# A minibinder against a TonB C-terminal domain

The starting design is an 85-residue minibinder that lays one strand and a helix against its target, a TonB C-terminal domain-containing protein from an Acidobacteriota bacterium.

Target sequence: MEEGVEGGVVGGVPGGVLGGVIGGTGDGVVMDYDQPPRAIKITQPKYPPDAFVKKIEGTVEVEILIDSTGRVAKARVVRSIPMLDGAALQTVYQWVFAPAIKNGRPVATVASAPVTFRIF

Starting binder sequence: DDDYDYDYDYEELPDGLRATQRFRDADGNEFVSVAAVRPEGRTLTVDGSFAPRAAGADAALRLLARHNRHNDEAARRLAELLARR

Computed backbone of the complex, before any changes:
């Protein structure tokens, strides 16, 4: 059944909402890729000033769709920290990946991306 | 009027990437900001930290504003480079 195609890892939710929404049936999203996506350009998370003043730290769990061009095409918050959610989403949308590869071809896939904000 | 030191480094990890920003102004206010992304199975763990050293809260907020401004500039440059492909 569909249960064997679990992309999110978090709580074992198969493909997550993004996997279902993008393909409607999961078409075009591959979880059994031969090579995983790999980050090739990243930026630091922006720390929201209000969260910084209030010393709000923590991990926002985000589910991301990395398309076959290596761009984050969609993202949604799975575990919220309201003052940090927007920054977490903004950050992952800025990044560039080498896409996942299946049978020698780039494919779209879904990943869990826990984004941690910490002040030292 | 802007004597400062700024440095931005990428470091490849075995299966991931780490970016470090370092900034120090003429008054000795400084920050280190690290972002690291690494896969753990089907999870892409993202660690972000911001470590200011400043004389008081106002200076720390100015460091944060600079940190966030540099991030916006880096993102803009990346988007521009990708658009030229």
């Amino acid at each position: 059944m569909e249960e064997g195609v679990e992309g999110g890892v978090v709580g074992g939710v198969p493909g997550g909402v993004l996997g279902g929404v993008i393909g409607g049936t999961g078409d075009g999203v591959v979880m059994d890729y031969d090579q995983p996506p790999r980050a090739i350009k990243i930026t630091q998370p922006k720390y929201p000033p209000d969260a910084f003043v209030k010393k709000i730290e923590g991990t926002v769990e985000v589910e991301i769709l990395i398309d076959s061009t290596g761009r984050v095409a969609k993202a949604r918050v799975v575990r919220s920290i309201p003052m940090l959610d927007g920054a977490a989403l903004q950050t992952v949308y800025q990044w560039v990946f080498a896409p996942a590869i299946k049978n020698g071809r780039p494919v779209a896939t879904v990943a869990s991306a826990p984004v941690t904000f910490r002040i030292f | 009027d802007d004597d400062y030191d700024y440095d931005y480094d990428y470091e490849e990890l075995p299966d991931g990437l780490r970016a470090t920003q370092r900034f120090r102004d003429a008054d000795g206010n400084e920050f280190v900001s690290v972002a690291a992304v690494r896969p753990e199975g089907r999870t892409l763990t993202v660690d972000g930290s911001f470590a200011p050293r400043a004389a008081g809260a106002d200076a720390a907020l100015r460091l944060l504003a600079r940190h966030n401004r540099h991030n916006d500039e880096a993102a803009r440059r990346l988007a521009e480079l990708l658009a030229r492909r």

Every structure here is modeled, and every verdict on binding is a prediction drawn from those models, not a measurement.

The binder's fourth strand and the loop before it, from Arg42 to Phe50, form backbone hydrogen bonds with the target between Ser112 and Phe120. On the binder's helix, Leu61 and Leu64 cover a hydrophobic patch made of target Pro49, Phe52 and Val53. Farther along that helix, Asn68 and Asn71 meet the target stretch from Gln44 to Tyr47.

All substitutions are in the binder. Each variant is compared with the parent sequence, meaning the best design up to that point.

## The middle of the helix

Glu30→Ser + Asn71→Leu is predicted to stabilize the complex. Binder position 30 has no lasting target contact with either residue. At position 71, leucine gives up asparagine's hydrogen bond to the backbone of target Gln44 but rests against both Gln44 and Lys46. The methylene groups of these polar side chains may suit a hydrophobic neighbor, although the two substitutions are not tested separately. Both enter the parent sequence.

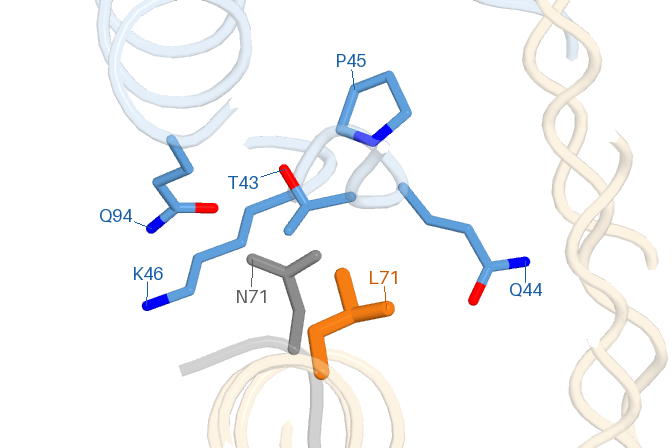
Asn71→Leu near target Gln44 and Lys46, with the old side chain in gray, the new one in orange and target residues in blue. These views use one predicted model apiece and draw its polar contacts as dashes; the description keeps to bonds found in a majority of the models.

Leu17→Val + Asn68→Gln outperforms the new parent in silico, and both substitutions are carried forward. Valine loses leucine's contacts with target Ile40 and Ile42. Glutamine stays against target Lys46 and hydrogen bonds to the backbone of target Tyr47, as asparagine does in the starting design but not in the parent. Elsewhere, binder Leu44 gains target Ile42 and Trp95, and binder Asp47 bonds to target Thr116, while a few other contacts lapse. Glutamine's longer reach may help, but the credit belongs to the pair.

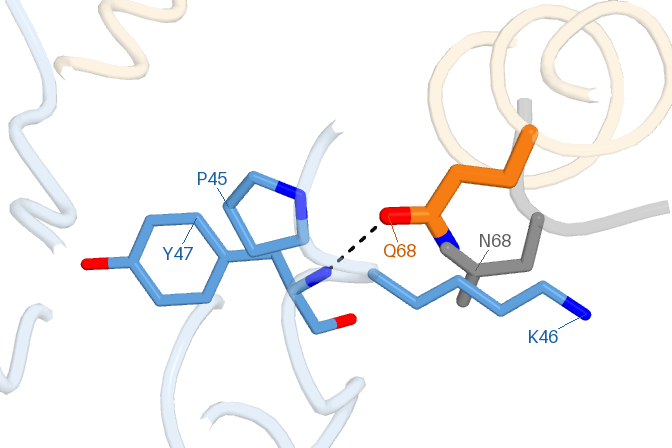
Asn68→Gln beside target Pro45, Lys46 and Tyr47.

## The loop, the sheet and the length of the helix

Arg42→Tyr + Ala75→Lys is predicted to diminish binding sharply. The variant cannot be placed reliably on the target, so only the old contacts offer clues. Binder Arg42 lies against target Met31 and hydrogen bonds to its backbone, while binder Ala75 fits against target Lys41 and Thr43. Losing the arginine or crowding the alanine site with a long, charged side chain could each be responsible.

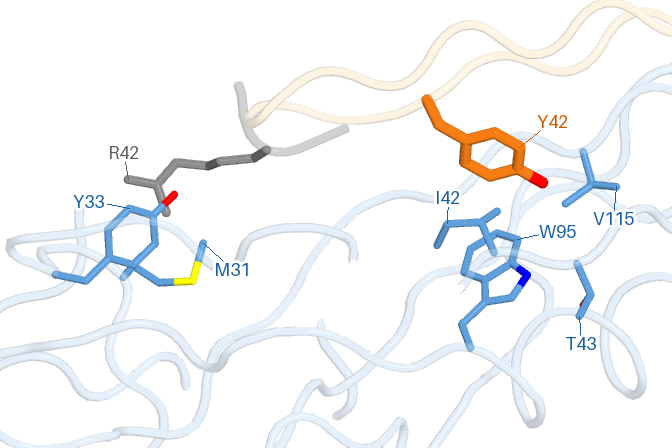
Arg42→Tyr overlaid on the parent's pose, with target Met31, Tyr33 and Trp95.

With Ala35→Gly + Ser49→Gly, the complex is predicted to be strongly destabilized. In the parent, binder Ala35 touches target Gln44 and binder Ser49 touches target Phe120, whereas the glycines only graze those residues. Glycine also makes strands more flexible, so the cost may combine lost packing with a looser sheet.

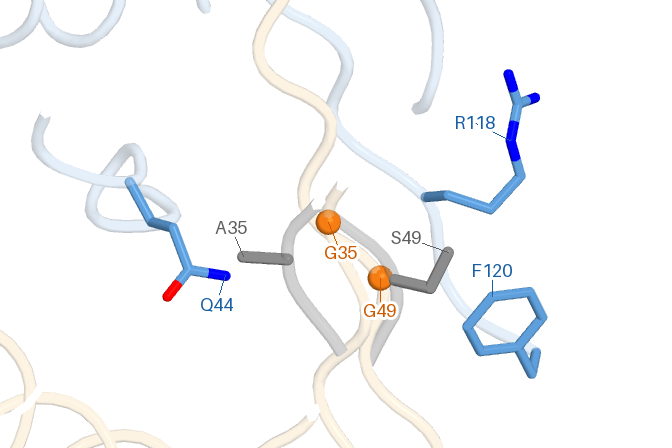
Ala35→Gly and Ser49→Gly with target Gln44, Arg118 and Phe120.

Ala19→Ile + Leu64→Met underperforms by a wide margin in silico and yields no dependable bound arrangement. Binder Ala19 has no persistent target contact in the parent, while binder Leu64 sits against target Tyr47 and Phe52. Flexible methionine may fit those aromatic residues less well, or isoleucine may crowd its surroundings.

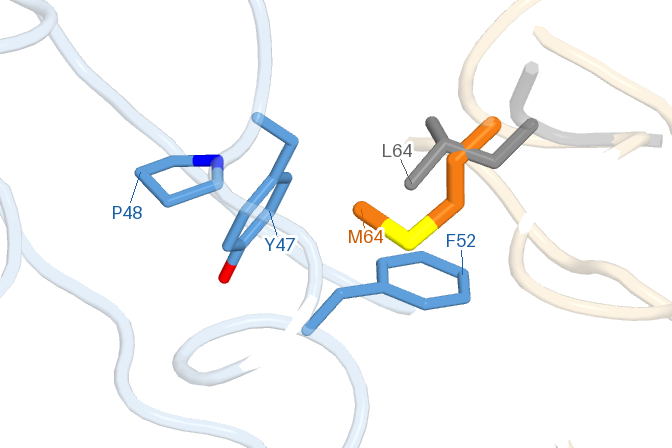
Leu64→Met overlaid on the parent's pose, near target Tyr47, Pro48 and Phe52.

Near the end of the helix, Ala79→Leu + Leu82→Ile is predicted to diminish binding greatly. Binder Ala79 just brushes target Ile40 and Lys41, and binder Leu82 leans on target Ile42. The variant's placement is too uncertain to reveal new contacts. Extra bulk at 79 is one possible cause, and a beta-branched residue at 82, less comfortable in a helix, is another.

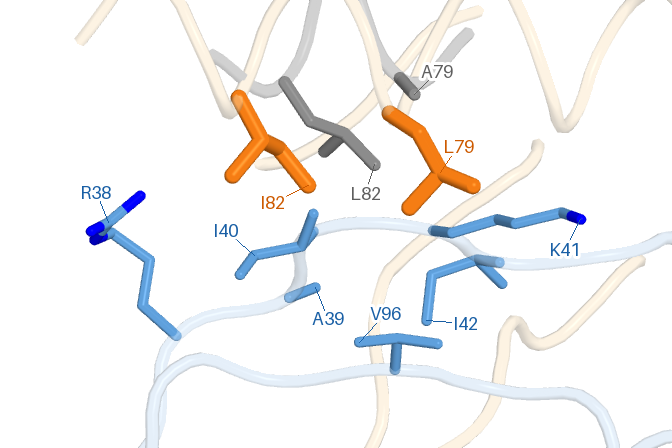
Ala79→Leu and Leu82→Ile overlaid on the parent's pose, beside target Ile40, Lys41 and Ile42.

Ser33→Asp + Leu61→Arg is predicted to destabilize the complex severely. Binder position 33 hardly reaches target Gln44 in either form. Binder Leu61 covers target Pro49 and Val53, but arginine keeps only a glancing contact with Val53, and binder Leu64 loses target Tyr47. A charge probably suits this nonpolar patch poorly, though the aspartate may also contribute.

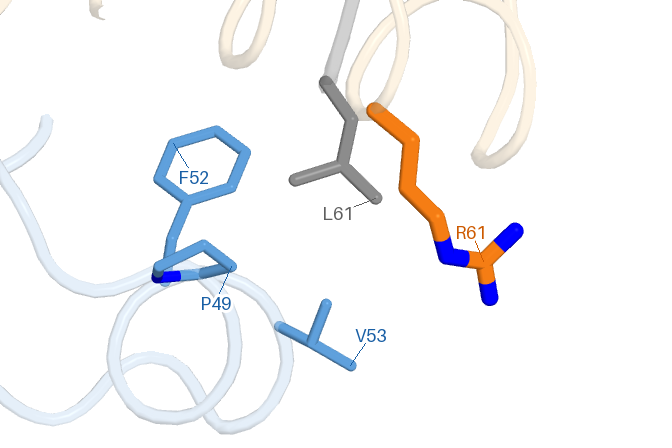
Leu61→Arg facing target Pro49, Phe52 and Val53.

Leu71→Ile underperforms heavily in silico. Isoleucine keeps the contact with target Lys46 but loses the one with target Gln44. Because leucine and isoleucine are isomers, the result points to shape: branching closer to the backbone seems to stop the side chain from spanning both partners.

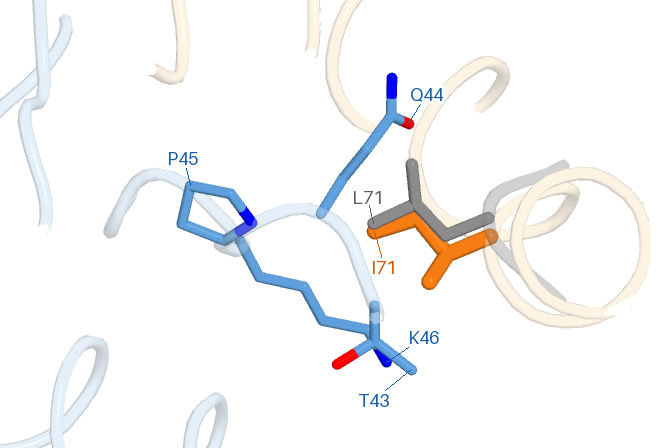
Leu71→Ile alongside target Gln44, Pro45 and Lys46.

## The target's C-terminus

Arg53→Val is predicted to diminish binding steeply. Binder Arg53 hydrogen bonds to the backbone of Phe120, the last residue of the target chain, and valine finds no regular partner. A long hydrogen bond donor may help fasten this end of the paired strands, a job that a short hydrocarbon side chain cannot do.

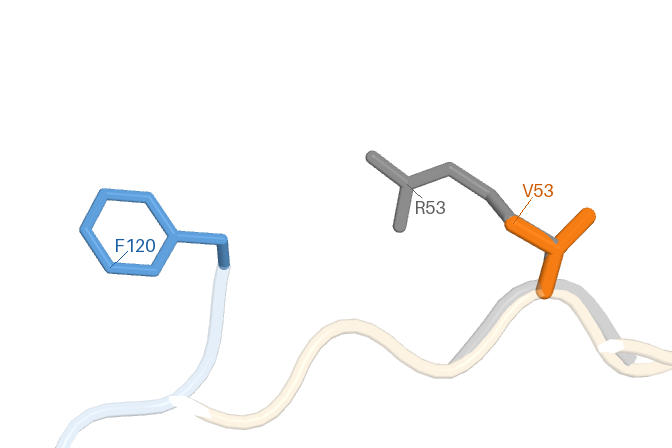
Arg53→Val next to target Phe120.

## The contact face of the helix

Leu64→Ser is predicted to destabilize the complex substantially. Serine forms a hydrogen bond to the backbone of target Tyr47 but gives up leucine's packing against Tyr47 and Phe52. The binder shifts, and its Leu44 leaves target Ile42 and Trp95. The new polar bond appears to be a poor trade for hydrophobic coverage.

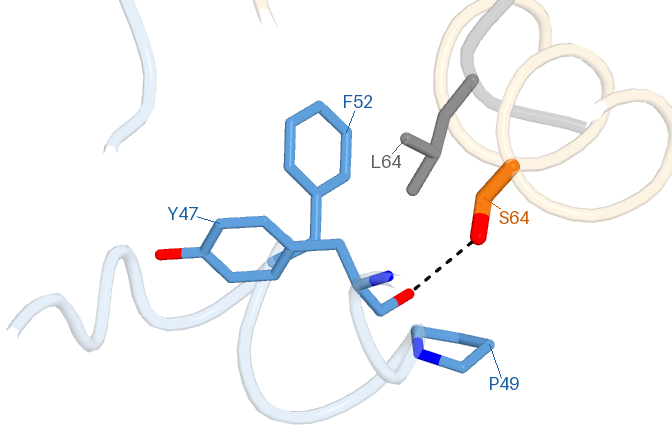
Leu64→Ser among target Tyr47, Pro49 and Phe52.

In silico, Ala75→Ile greatly underperforms the parent. Alanine touches target Lys41 and Thr43, while isoleucine retains only Thr43. The binder moves, gaining some contacts but losing those of its Leu44 with target Ile42 and Trp95 and of its Asp47 with target Thr116. A small side chain here probably lets the helix sit close, which would also fit the earlier lysine variant.

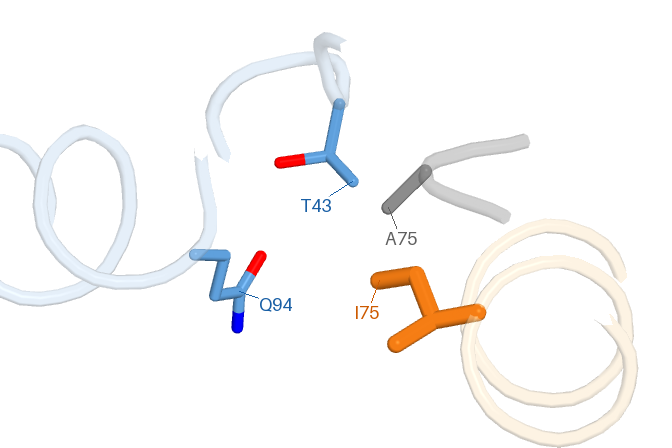
Ala75→Ile near target Thr43 and Gln94, with the parent binder overlaid on the new pose.

Leu61→Gln is predicted to diminish binding markedly. Glutamine only skims target Pro49 and loses target Val53. The binder again changes position, and its Leu44 and Asp47 lose the same partners. As in the arginine variant, a polar group replaces leucine, and this time the lone substitution suggests that the site needs hydrophobic packing.

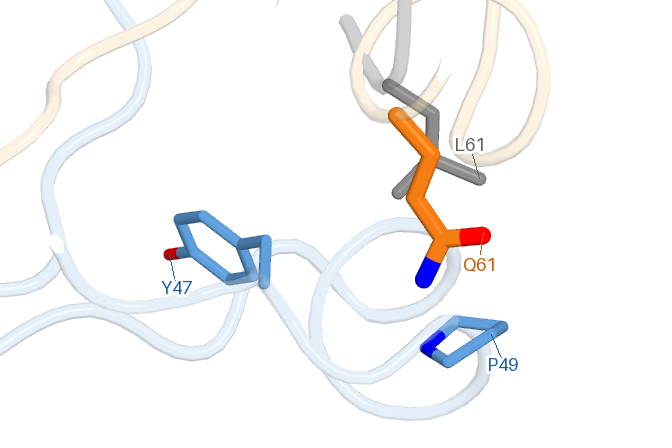
Leu61→Gln near target Tyr47 and Pro49, with the parent binder overlaid on the new pose.

## The paired strand and the surroundings of target Gln44

Thr43→Ile + Ser49→Leu is predicted to destabilize the complex greatly. Binder residue 43 trades target Ser112 and Pro114 for Trp95 and Phe97, while binder residue 49 trades packing against target Phe120 for a backbone hydrogen bond to it. Binder Leu44 also loses target Ile42, and binder Thr45 loses target Pro114. The new hydrophobic contacts may come at the price of a poorly seated strand.

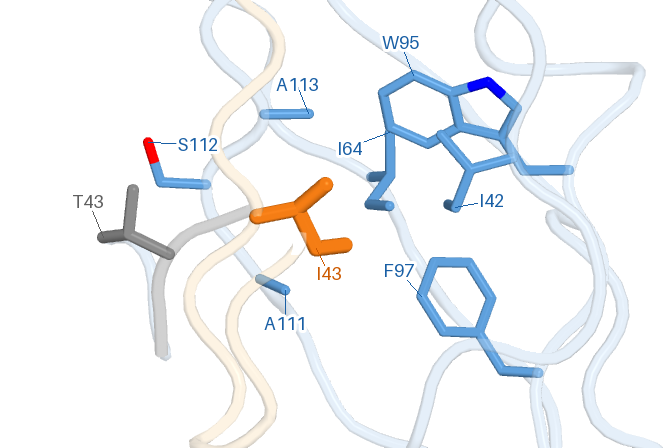
Thr43→Ile with target Trp95, Phe97 and Ser112.

Ala35→Arg + Thr45→Gly underperforms severely in silico. Arginine adds a hydrogen bond to target Gln44, but glycine nearly lets go of target Pro114. Among other rearrangements, the backbone bond between binder Gly48 and target Thr116 disappears. Weakened strand pairing may outweigh the gains, though either substitution could cause it.

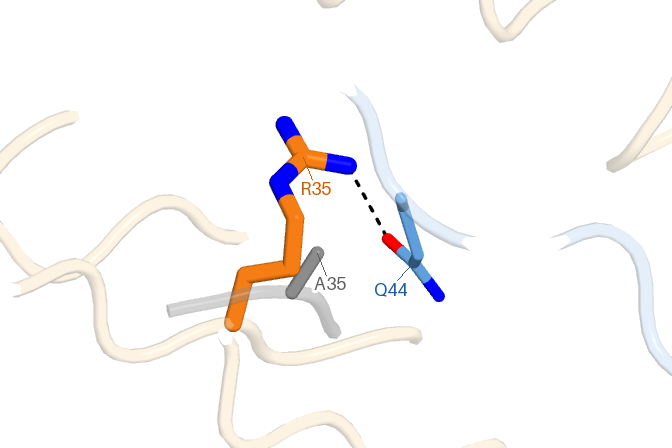
Ala35→Arg beside target Gln44.

For Gln21→Met, binding is predicted to be much diminished. Both side chains make only faint contact with target Gln44, so the local contacts do not explain the result. Binder Leu44 does lose target Ile42 and Trp95, which suggests an indirect effect.

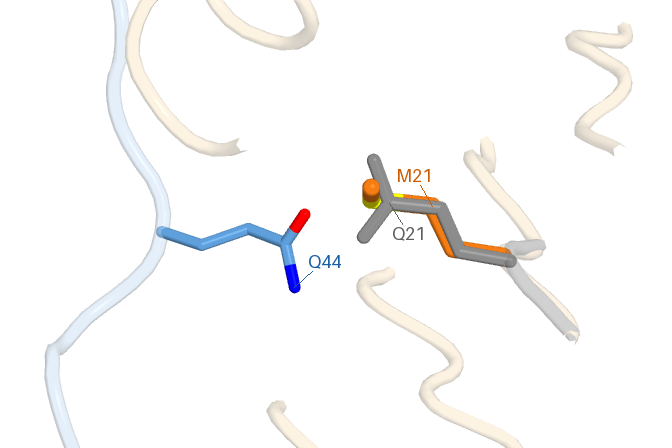
Gln21→Met near target Gln44.

His67→Gln is predicted to boost binding and joins the parent sequence. Histidine and glutamine alike sit at the fringe of the interface, scarcely meeting target Gln44, and no contacts change elsewhere. The interface therefore offers no clear reason for the gain.

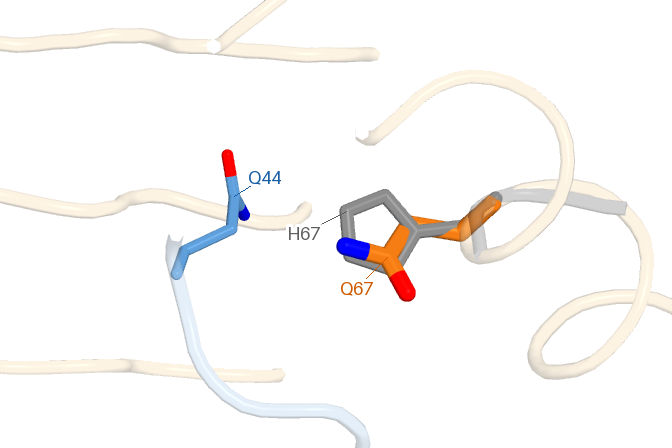
His67→Gln near target Gln44.

## The loop and strand near target Met31 and Trp95

Arg42→Leu strongly underperforms this updated parent in silico, and no trustworthy placement emerges. Binder Arg42 lies against target Met31 and Tyr33, hydrogen bonds to the Met31 backbone, and pairs its own backbone with target Ser112. Leucine's side chain is shorter and cannot donate a hydrogen bond. Together with the tyrosine variant, this suggests that arginine's reach and polar tip both matter.

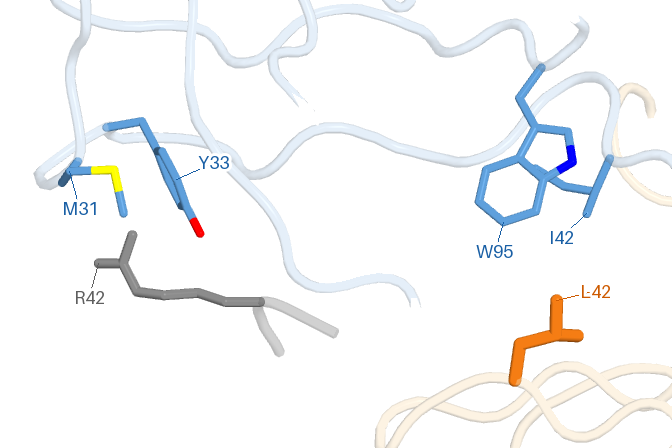
Arg42→Leu overlaid on the parent's pose, with target Met31, Tyr33 and Trp95.

Val46→Phe is predicted to destabilize the complex considerably. Phenylalanine keeps valine's backbone bonds and its contact with target Trp95, and also reaches target Ile42, Pro45, Thr91 and Val115. Some contacts appear elsewhere, but binder Phe31, Arg42 and Thr43 lose their packing against target Phe52, Tyr33 and Ser112, respectively. The ring may be too large for the site, so touching more residues need not mean fitting better.

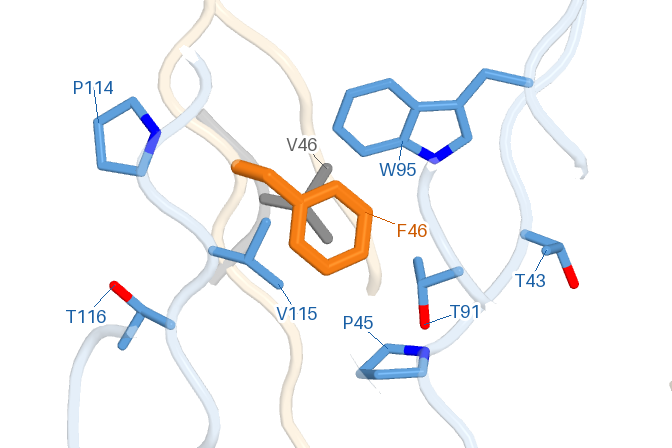
Val46→Phe among target Pro45, Thr91, Trp95 and Val115.

## The whole interface

The best design carries Leu17→Val + Glu30→Ser + His67→Gln + Asn68→Gln + Asn71→Leu. It far outperforms the starting design in silico, and its interface is modeled with confidence.

Final binder sequence: DDDYDYDYDYEELPDGVRATQRFRDADGNSFVSVAAVRPEGRTLTVDGSFAPRAAGADAALRLLARQQRHLDEAARRLAELLARR

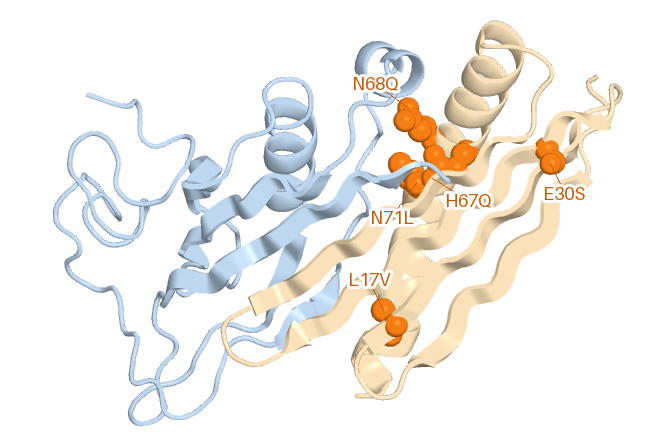
The whole final complex, with the target in pale blue, the binder in pale orange and side chains that differ from the start as orange spheres.

The predictions favor a binder strand that pairs with target Ser112 through Phe120, flanked by binder Arg42 at target Met31 and Tyr33 and by binder Arg53 at the target's C-terminus. Between them, medium-sized aliphatic side chains suit the interface: binder Leu44 against target Ile42, Trp95 and Phe97, and binder Val46 against target Trp95.

On the binder's helix, the models prefer leucines at 61 and 64 over target Tyr47, Pro49, Phe52 and Val53, a leucine at 71 across target Gln44 and Lys46, and a small residue at 75. Glutamine at 68 reaches the target Tyr47 backbone, though its benefit is seen only in a pair. Glutamine at 67 is favored without an evident structural reason.

The predictions argue against polar residues at binder positions 61 and 64, isoleucine at 71 or 75, phenylalanine at 46, and hydrophobic replacements for either flanking arginine. Added glycines in the strands also fare poorly, although they appear only in double substitutions. Across these models, a new hydrogen bond or extra bulk tends not to pay when it disturbs the strand pairing or the close fit of the helix.